# Editing a minibinder against an Actinomycetes helix-turn-helix protein

This site asked a binder to cover a broad patch of aliphatic and aromatic side chains, spread over several helices, while also accommodating the arginines, aspartates and exposed backbone around it. Burying nonpolar surface is generally favorable, but stripping water from a polar group costs energy unless the binder supplies a partner.

The target was a helix-turn-helix protein from Actinomycetes, and the sequence shown may be one domain of it: MKLTDLKTSDQIVAERRRKDPEFREAWDRLAIAREIAVQVVRYRTDNDLSQRDLAERVGLKQPAVARLENAEIQPTLDTLAKLTRATGLAFAIGVAGGAVHLLPSHVADAA

The starting design was a helical minibinder of 63 residues: SIVEELKERIKEKYGENSNLYKDLIKLIEEKKPSEEQAKEMIFILKDPDPVKAYHKIVFFLNQ

Modelled complex:
Amino acid sequence: MKLTDLKTSDQIVAERRRKDPEFREAWDRLAIAREIAVQVVRYRTDNDLSQRDLAERVGLKQPAVARLENAEIQPTLDTLAKLTRATGLAFAIGVAGGAVHLLPSHVADAA
Amino acid sequence: SIVEELKERIKEKYGENSNLYKDLIKLIEEKKPSEEQAKEMIFILKDPDPVKAYHKIVFFLNQ
């Protein structure tokens, strides 16, 4: 077994970020979009929904759900509101020091 | 090929009837990743969180 056969998922991401500056820029810039996307995919999986099913539930078109799950752009506040209303997900967003991130889920639940 | 191995591992991880399997296969057929890209994705599938594995592969395919 080669050492490369033992790489973790996080190591693969780190290697790609290291060798590809455009990938690194997108990965880092879209960190909050990626965190939201994971929760949306998890909701869809937990409820056995297609992207089209989720789109109908939220009031979006299927391509908009795909872009959200792909973390292609930051979701708008309107999109986040629609998500929380339709799914019961909750997001708490911290903005400080030039960064935007999701706060822990217990903070989101208190809001 | 390594792309075909990637598809088989996705099937094993998510099940051929799951929405995540169907969505990943469709995207792989659209994006046509290289052999080297497919190798990276096989390692990403080892992520113990299947949703994070899915998301990372989708992000990699769209870059």

All structures here were computed models, and the binding outcomes were predicted from them, not measured. A script chose the edits, and each variant was made from and compared with the best design so far, called the incumbent.

## Variant 1: F43N and H55L

With F43N and H55L together, predicted affinity fell. In the binder's helix 3, F43 had rested against target T4, D5, K7 and I12, whereas the smaller, polar asparagine only grazed I12. In helix 4, replacing H55 with leucine kept target V38 and exchanged R34 for A37. Binder F59 also lost touch with target L30 and R34. Reduced packing was a plausible cause, but the two edits could not be separated, and neither was kept.

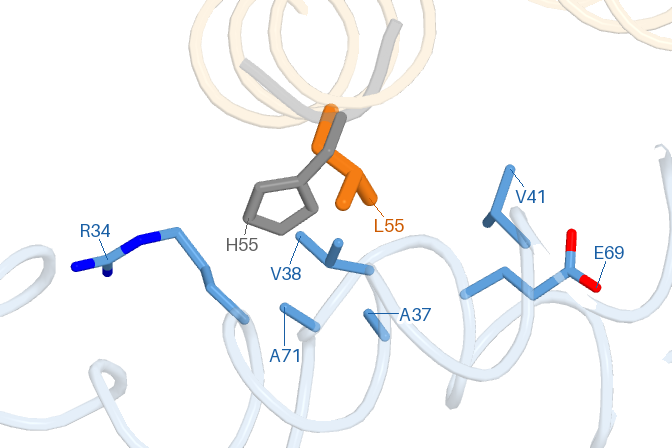
H55L is shown near target R34, A37, V38 and E69, with the old side chain gray, the new one orange and target residues blue. The close-ups each come from a single predicted structure, whose polar contacts are dashed; some don't hold up in repeat predictions, and the text doesn't count them.

## Variant 2: K56H and F59D

The pairing of K56H with F59D was far inferior to the starting design by the score. Both positions lay in helix 4. K56 had hydrogen-bonded to target S9, formed a salt bridge with D10 and touched V13, while F59 had sat among target F23, A26, W27, L30, R34 and A71. The variant could not be placed reliably on the target. A carboxylate in that largely nonpolar pocket was probably costly, although K56H may have contributed.

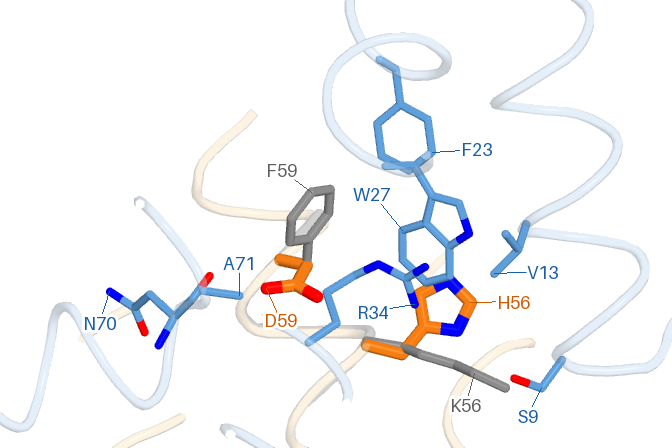
F59D and K56H are laid onto the earlier design's pose beside target S9, V13, F23, W27 and R34.

## Variant 3: K46M and F59Y

Combining K46M and F59Y made the design far less likely to bind, by the model. K46, in helix 3, had donated a hydrogen bond to the backbone of target D5, which a methionine side chain cannot do. Tyrosine preserved the ring at binder position 59 but added a hydroxyl needing both room and a partner. No dependable complex emerged, so either explanation remained an inference.

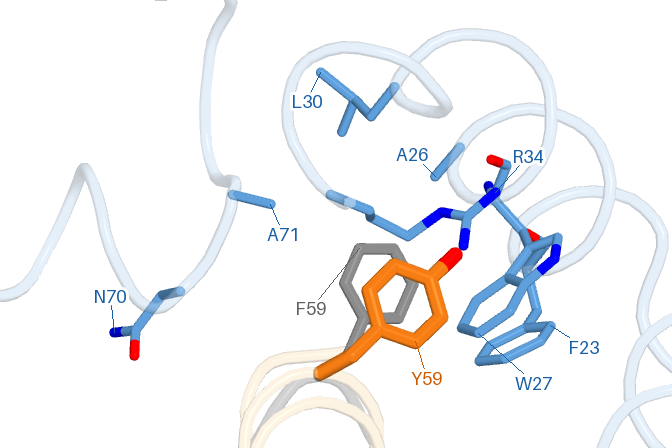
F59Y is overlaid on the earlier design's pose among target F23, W27, L30, R34 and A71.

## Variant 4: L20F and I44V

The variant carrying L20F and I44V underperformed in silico. L20, in helix 2, had only brushed the target, and phenylalanine made fuller contact with target V41 and T45. In helix 3, V44 still touched target I12 and added a hydrogen bond from its backbone to target S9, while binder E40 gained contact with target R16.

However, binder N19 lost its hold on target L49 and S50, and binder D23 lost its salt bridge to target R44. The larger ring may have nudged helix 2 away from these partners, though neither edit was tested alone. The starting design remained the incumbent.

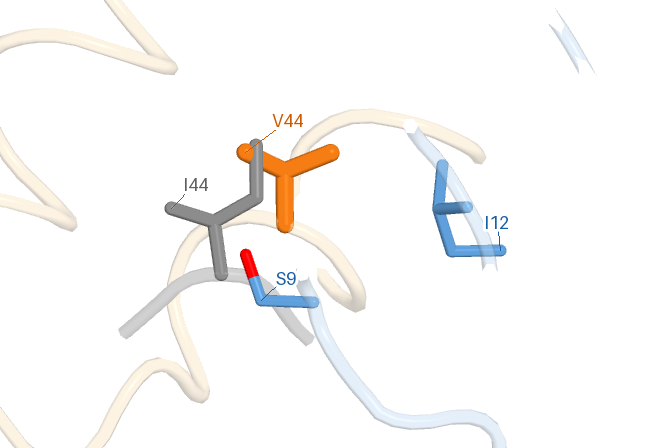
I44V is shown with target S9 and I12.

## Variant 5: V58S

Predicted affinity rose with V58S. Valine and serine both lay against target N70 from this helix 4 position, and the gains appeared elsewhere. Binder H55 formed a hydrogen bond to the backbone of target E69, binder N62 reached target N70, and binder D23 met target Q51. A smaller, polar side chain may have let the helix settle more closely against this polar stretch. V58S was carried forward in the new incumbent.

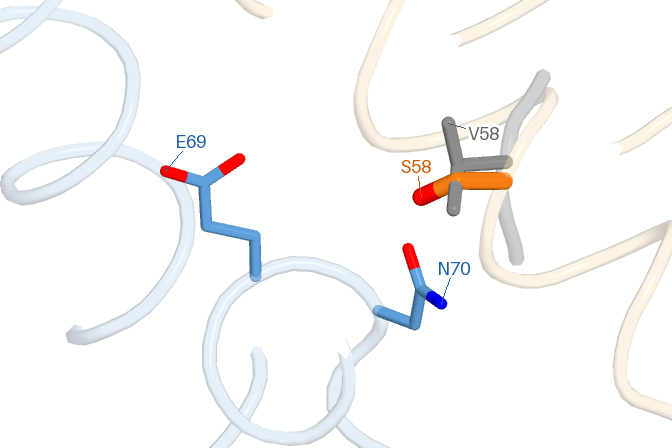
V58S is shown beside target E69 and N70.

## Variant 6: F59Q

F59Q underperformed the V58S incumbent by a wide margin in silico. The model found no trustworthy arrangement for the complex, and this time the edit at position 59 stood alone. Glutamine offers a flexible chain and a polar amide in place of a flat hydrophobic ring, which probably suited the pocket around target F23, W27 and L30 poorly.

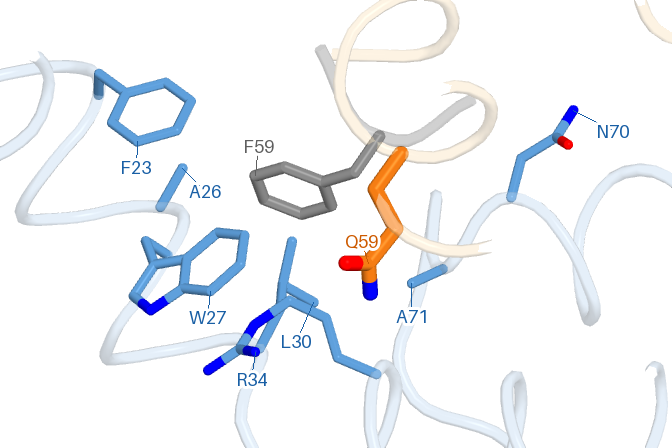
F59Q is laid onto the earlier design's pose among target F23, A26, W27, L30 and R34.

## Variant 7: E40K

With E40K, predicted affinity fell sharply. In the incumbent, this helix 3 glutamate lay against target I12 and formed a salt bridge with target R16. Lysine lost the bridge and scarcely reached I12, and a new hydrogen bond between binder S58 and target N70 did not compensate. Putting a positive charge near an arginine was a likely source of the penalty.

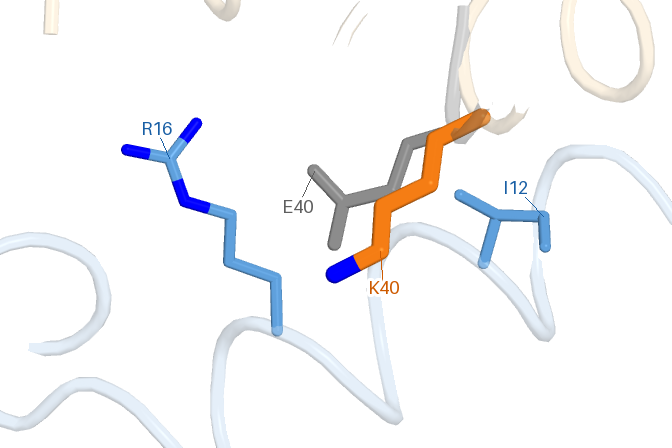
E40K is shown with target I12 and R16.

## Variant 8: D23N

D23N left predicted affinity about unchanged. In helix 2, the aspartate had formed a salt bridge with target R44 and touched Q51. Asparagine gave up the Q51 contact but hydrogen-bonded to the same arginine. A neutral polar partner apparently sufficed here, perhaps because water weakens ion pairs near an interface's edge. The edit was not adopted.

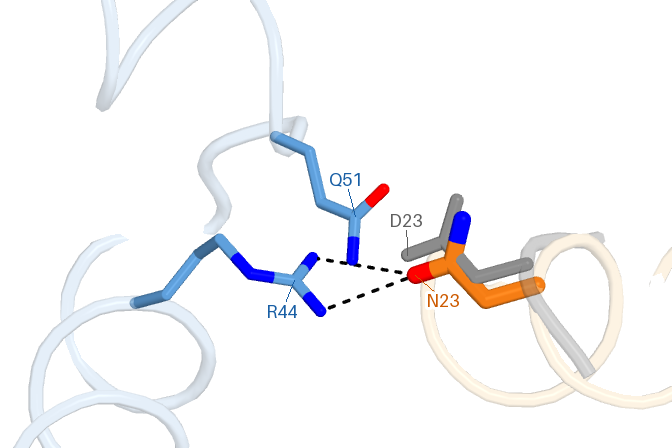
D23N is shown next to target R44 and Q51.

## Variant 9: N19M

By the model, N19M was much less likely to bind. N19, also in helix 2, had hydrogen-bonded to the backbone of target L49 and rested on S50. Methionine is longer and has no side-chain donor, so it probably could not satisfy that loop. The variant's placement was too uncertain to reveal any new contacts.

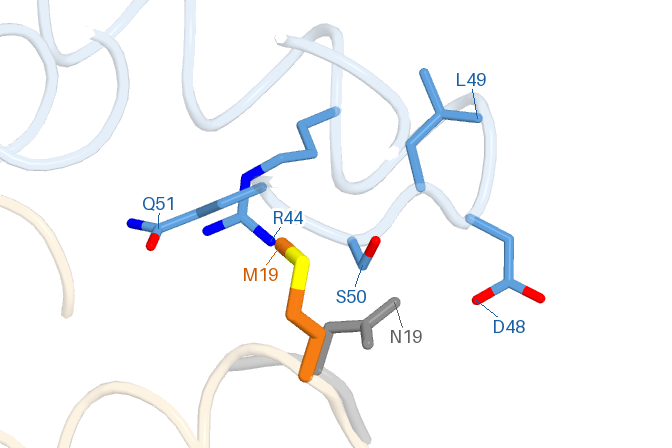
N19M is superimposed on the earlier design's pose near target D48, L49, S50 and Q51.

## Variant 10: E40N and F59L

Together, E40N and F59L proved greatly inferior by the score. Asparagine removed the negative charge facing target R16, while leucine offered less surface, and no ring, to the pocket around target F23 and W27. No convincing binding mode was found. The result was compatible with a pocket that needed shape as well as hydrophobicity, but E40N alone could also have explained it.

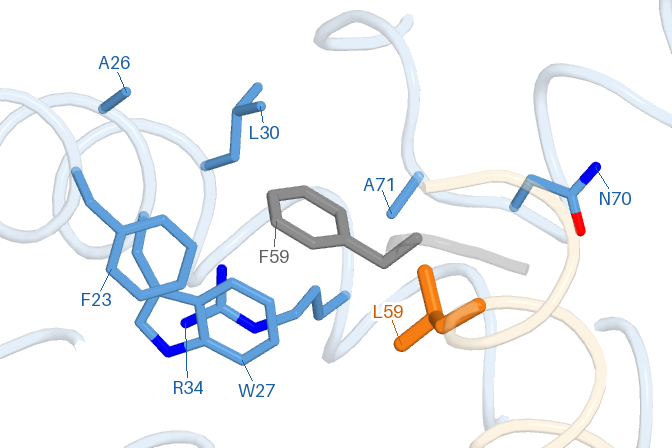
F59L is shown among target F23, W27, L30, R34 and A71.

## Variant 11: K56W

Predicted affinity fell steeply with K56W. The lysine's hydrogen bond to target S9 and salt bridge to D10 gave way to tryptophan packing against target S9, V13 and W27. Elsewhere, binder D23 lost target Q51, binder F59 lost target A26, and binder D47 no longer sat near the like charge of target D10. These mixed changes did not clearly explain so large a fall, though the rigid indole may have been too bulky for the space.

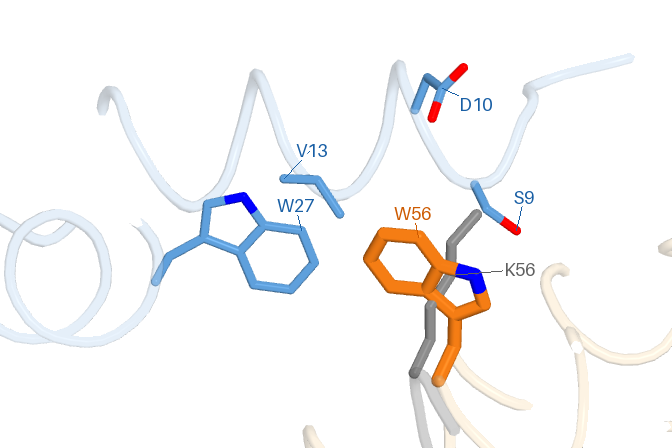
K56W is shown with target S9, D10, V13 and W27.

## Variant 12: E40R

E40R underperformed heavily in silico. Where glutamate had touched target I12 and paired with R16, arginine gave no reliable complex. As with lysine at this position, repulsion from target R16 was a reasonable inference.

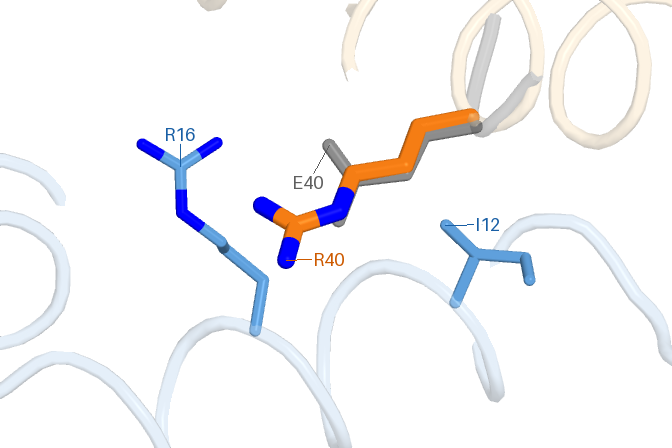
E40R is laid onto the earlier design's pose beside target I12 and R16.

## Variant 13: N62Q

N62Q was far inferior by the score. Near the end of helix 4, N62 had nestled against target N70 and E72. Glutamine made no lasting contact with the target, and binder D23 also lost target Q51. Since both side chains end in an amide, the trouble probably lay in reach and flexibility: an extra methylene can carry the same group out of position.

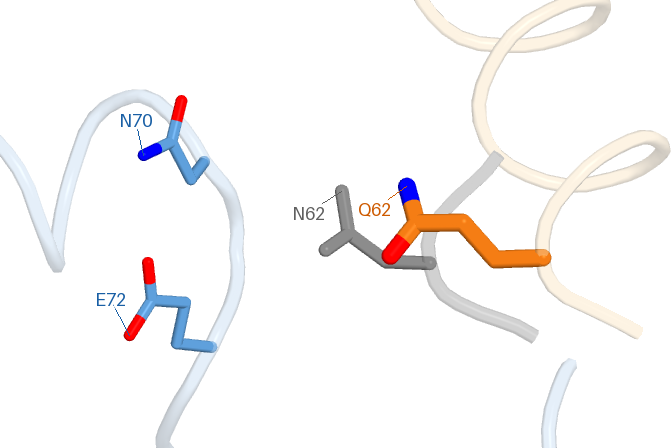
N62Q is shown near target N70 and E72.

## Variant 14: E40A

E40A made binding far less likely, by the model. Alanine removed both the charge facing target R16 and much of the side chain that had met I12, and the binder could not be positioned with confidence. Alanine introduces no repulsion, so the result suggested that the acidic side chain had been contributing something of its own.

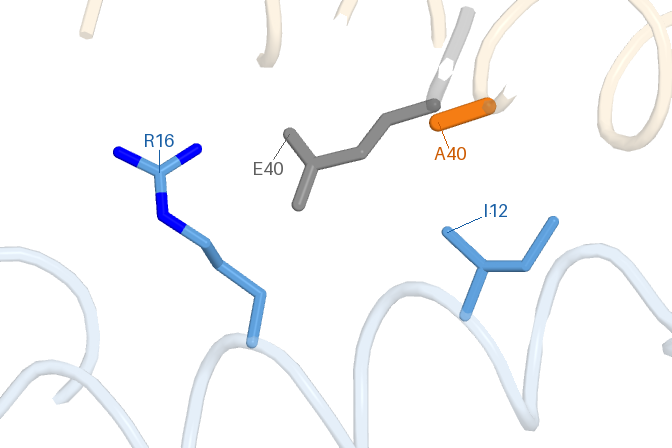
E40A is shown alongside target I12 and R16.

## Variant 15: K56L

K56L outperformed the incumbent in silico. Leucine surrendered the lysine's polar bonds to target S9 and D10 and leaned on target W27. Binder K52 took over the salt bridge to target D10, and binder D47 was no longer close to that like charge. The gain came despite lost contacts between binder V51 and target V38, and between binder F59 and target A26.

Tryptophan had also reached target W27 from this position, so that contact alone was not enough. Leucine's more modest size, along with the replacement salt bridge, may have made the difference. The incumbent now carried V58S and K56L.

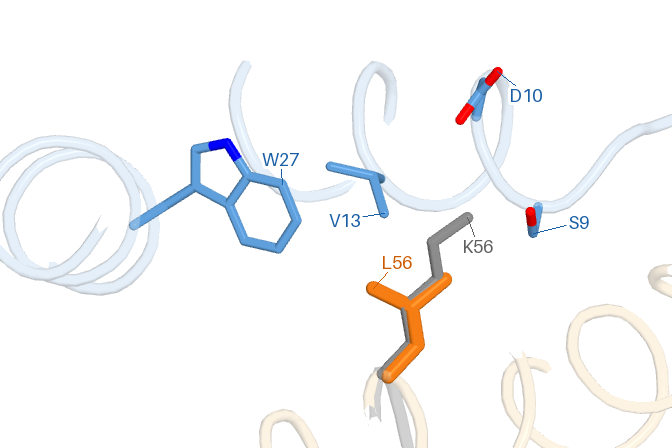
K56L is shown among target S9, D10, V13 and W27.

## Variant 16: D49G

Against the new incumbent, D49G brought a large fall in predicted affinity. D49, in the loop before helix 4, had formed a salt bridge with target R42. Glycine held no stable contact, and binder H55 lost its hydrogen bond to the backbone of target E69. Beyond removing the charge, glycine may have loosened the loop that positioned the helix.

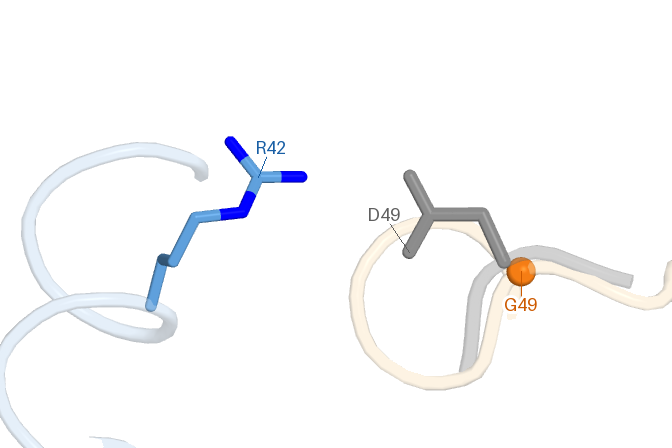
D49G is shown with target R42.

## Variant 17: D47E

D47E was roughly level with the incumbent by the score. From the same loop, glutamate preserved the hydrogen bond to target S9, although it lost the aspartate's packing against that residue. The position seemed to tolerate extra length while the polar contact survived. The incumbent kept D47.

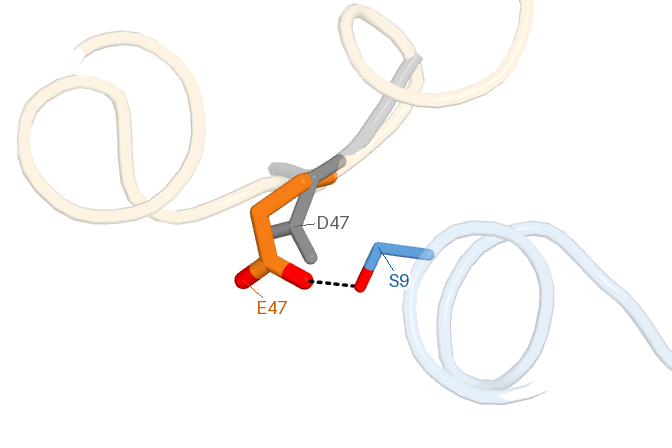
D47E is shown beside target S9.

## Variant 18: E40D and H55Q

The variant combining E40D and H55Q was superior by the score. D40 still touched target I12 but no longer formed the salt bridge with R16. Q55 kept the histidine's contact with target V38 and its hydrogen bond to the E69 backbone, while trading R34 for A37. Binder V51 and S58 picked up packing against target V38 and N70, respectively. Meanwhile, binder D47 lost its packing against target S9, and binder K52 its bridge to target D10.

Glutamine may have balanced packing and hydrogen bonding well, but neither edit could be credited alone. The bridge to target R16 was evidently dispensable in this combination. Across the position 40 variants, the more consistent inference was a preference for negative charge in that neighborhood. Both edits were kept.

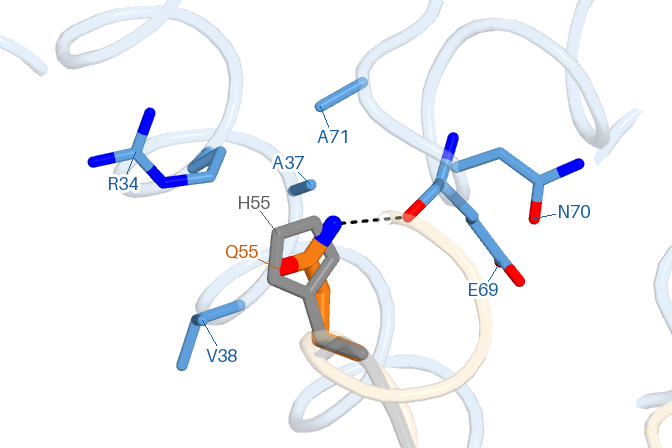
H55Q is shown with target R34, A37, V38 and E69.

## The design with E40D, H55Q, K56L and V58S

The best design overall carried these four edits: SIVEELKERIKEKYGENSNLYKDLIKLIEEKKPSEEQAKDMIFILKDPDPVKAYQLISFFLNQ

It was far superior to the starting design by the score, and its interface was predicted with confidence.

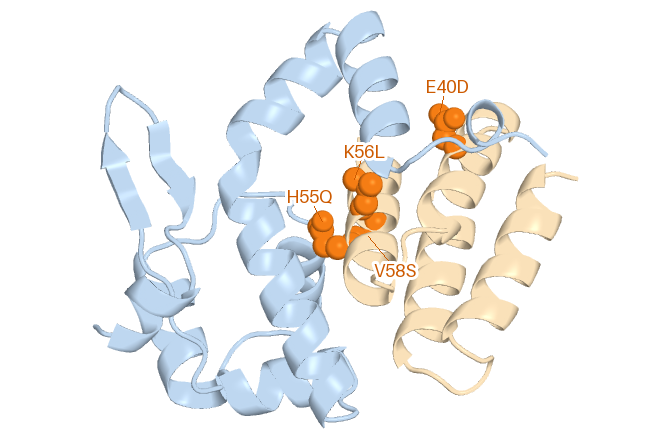
The whole final complex is shown with the target pale blue, the binder pale orange and side chains that differ from the start as orange spheres.

## What this target wanted from a binder

The predictions favored a hydrophobic face on helix 4, centered on F59 in the pocket formed by target F23, W27, L30, R34 and A71. Every variant replacing F59 fared far worse, though only glutamine was tested alone. Beside it, a medium-sized aliphatic residue, L56, suited target V13 and W27. Binder V51, Y54 and F60 extended this face but were never edited, and L20, F43 and I44 added packing from the other helices.

Around that core, the predictions favored polar side chains of particular lengths. These were a small serine at 58 and asparagine at 62 against target N70, asparagine at 19 for the backbone of target L49 and, less certainly, glutamine at 55 for the backbone of target E69. Acidic residues were preferred at binder positions 40 and 49, while 23 and 47 accepted conservative edits that kept a hydrogen bond.

The changes to avoid, by the model, were a positive or neutral residue at binder position 40, glycine at 49, a bulky ring at 56, methionine at 19, a longer amide at 62 and replacement of the phenylalanine at 59.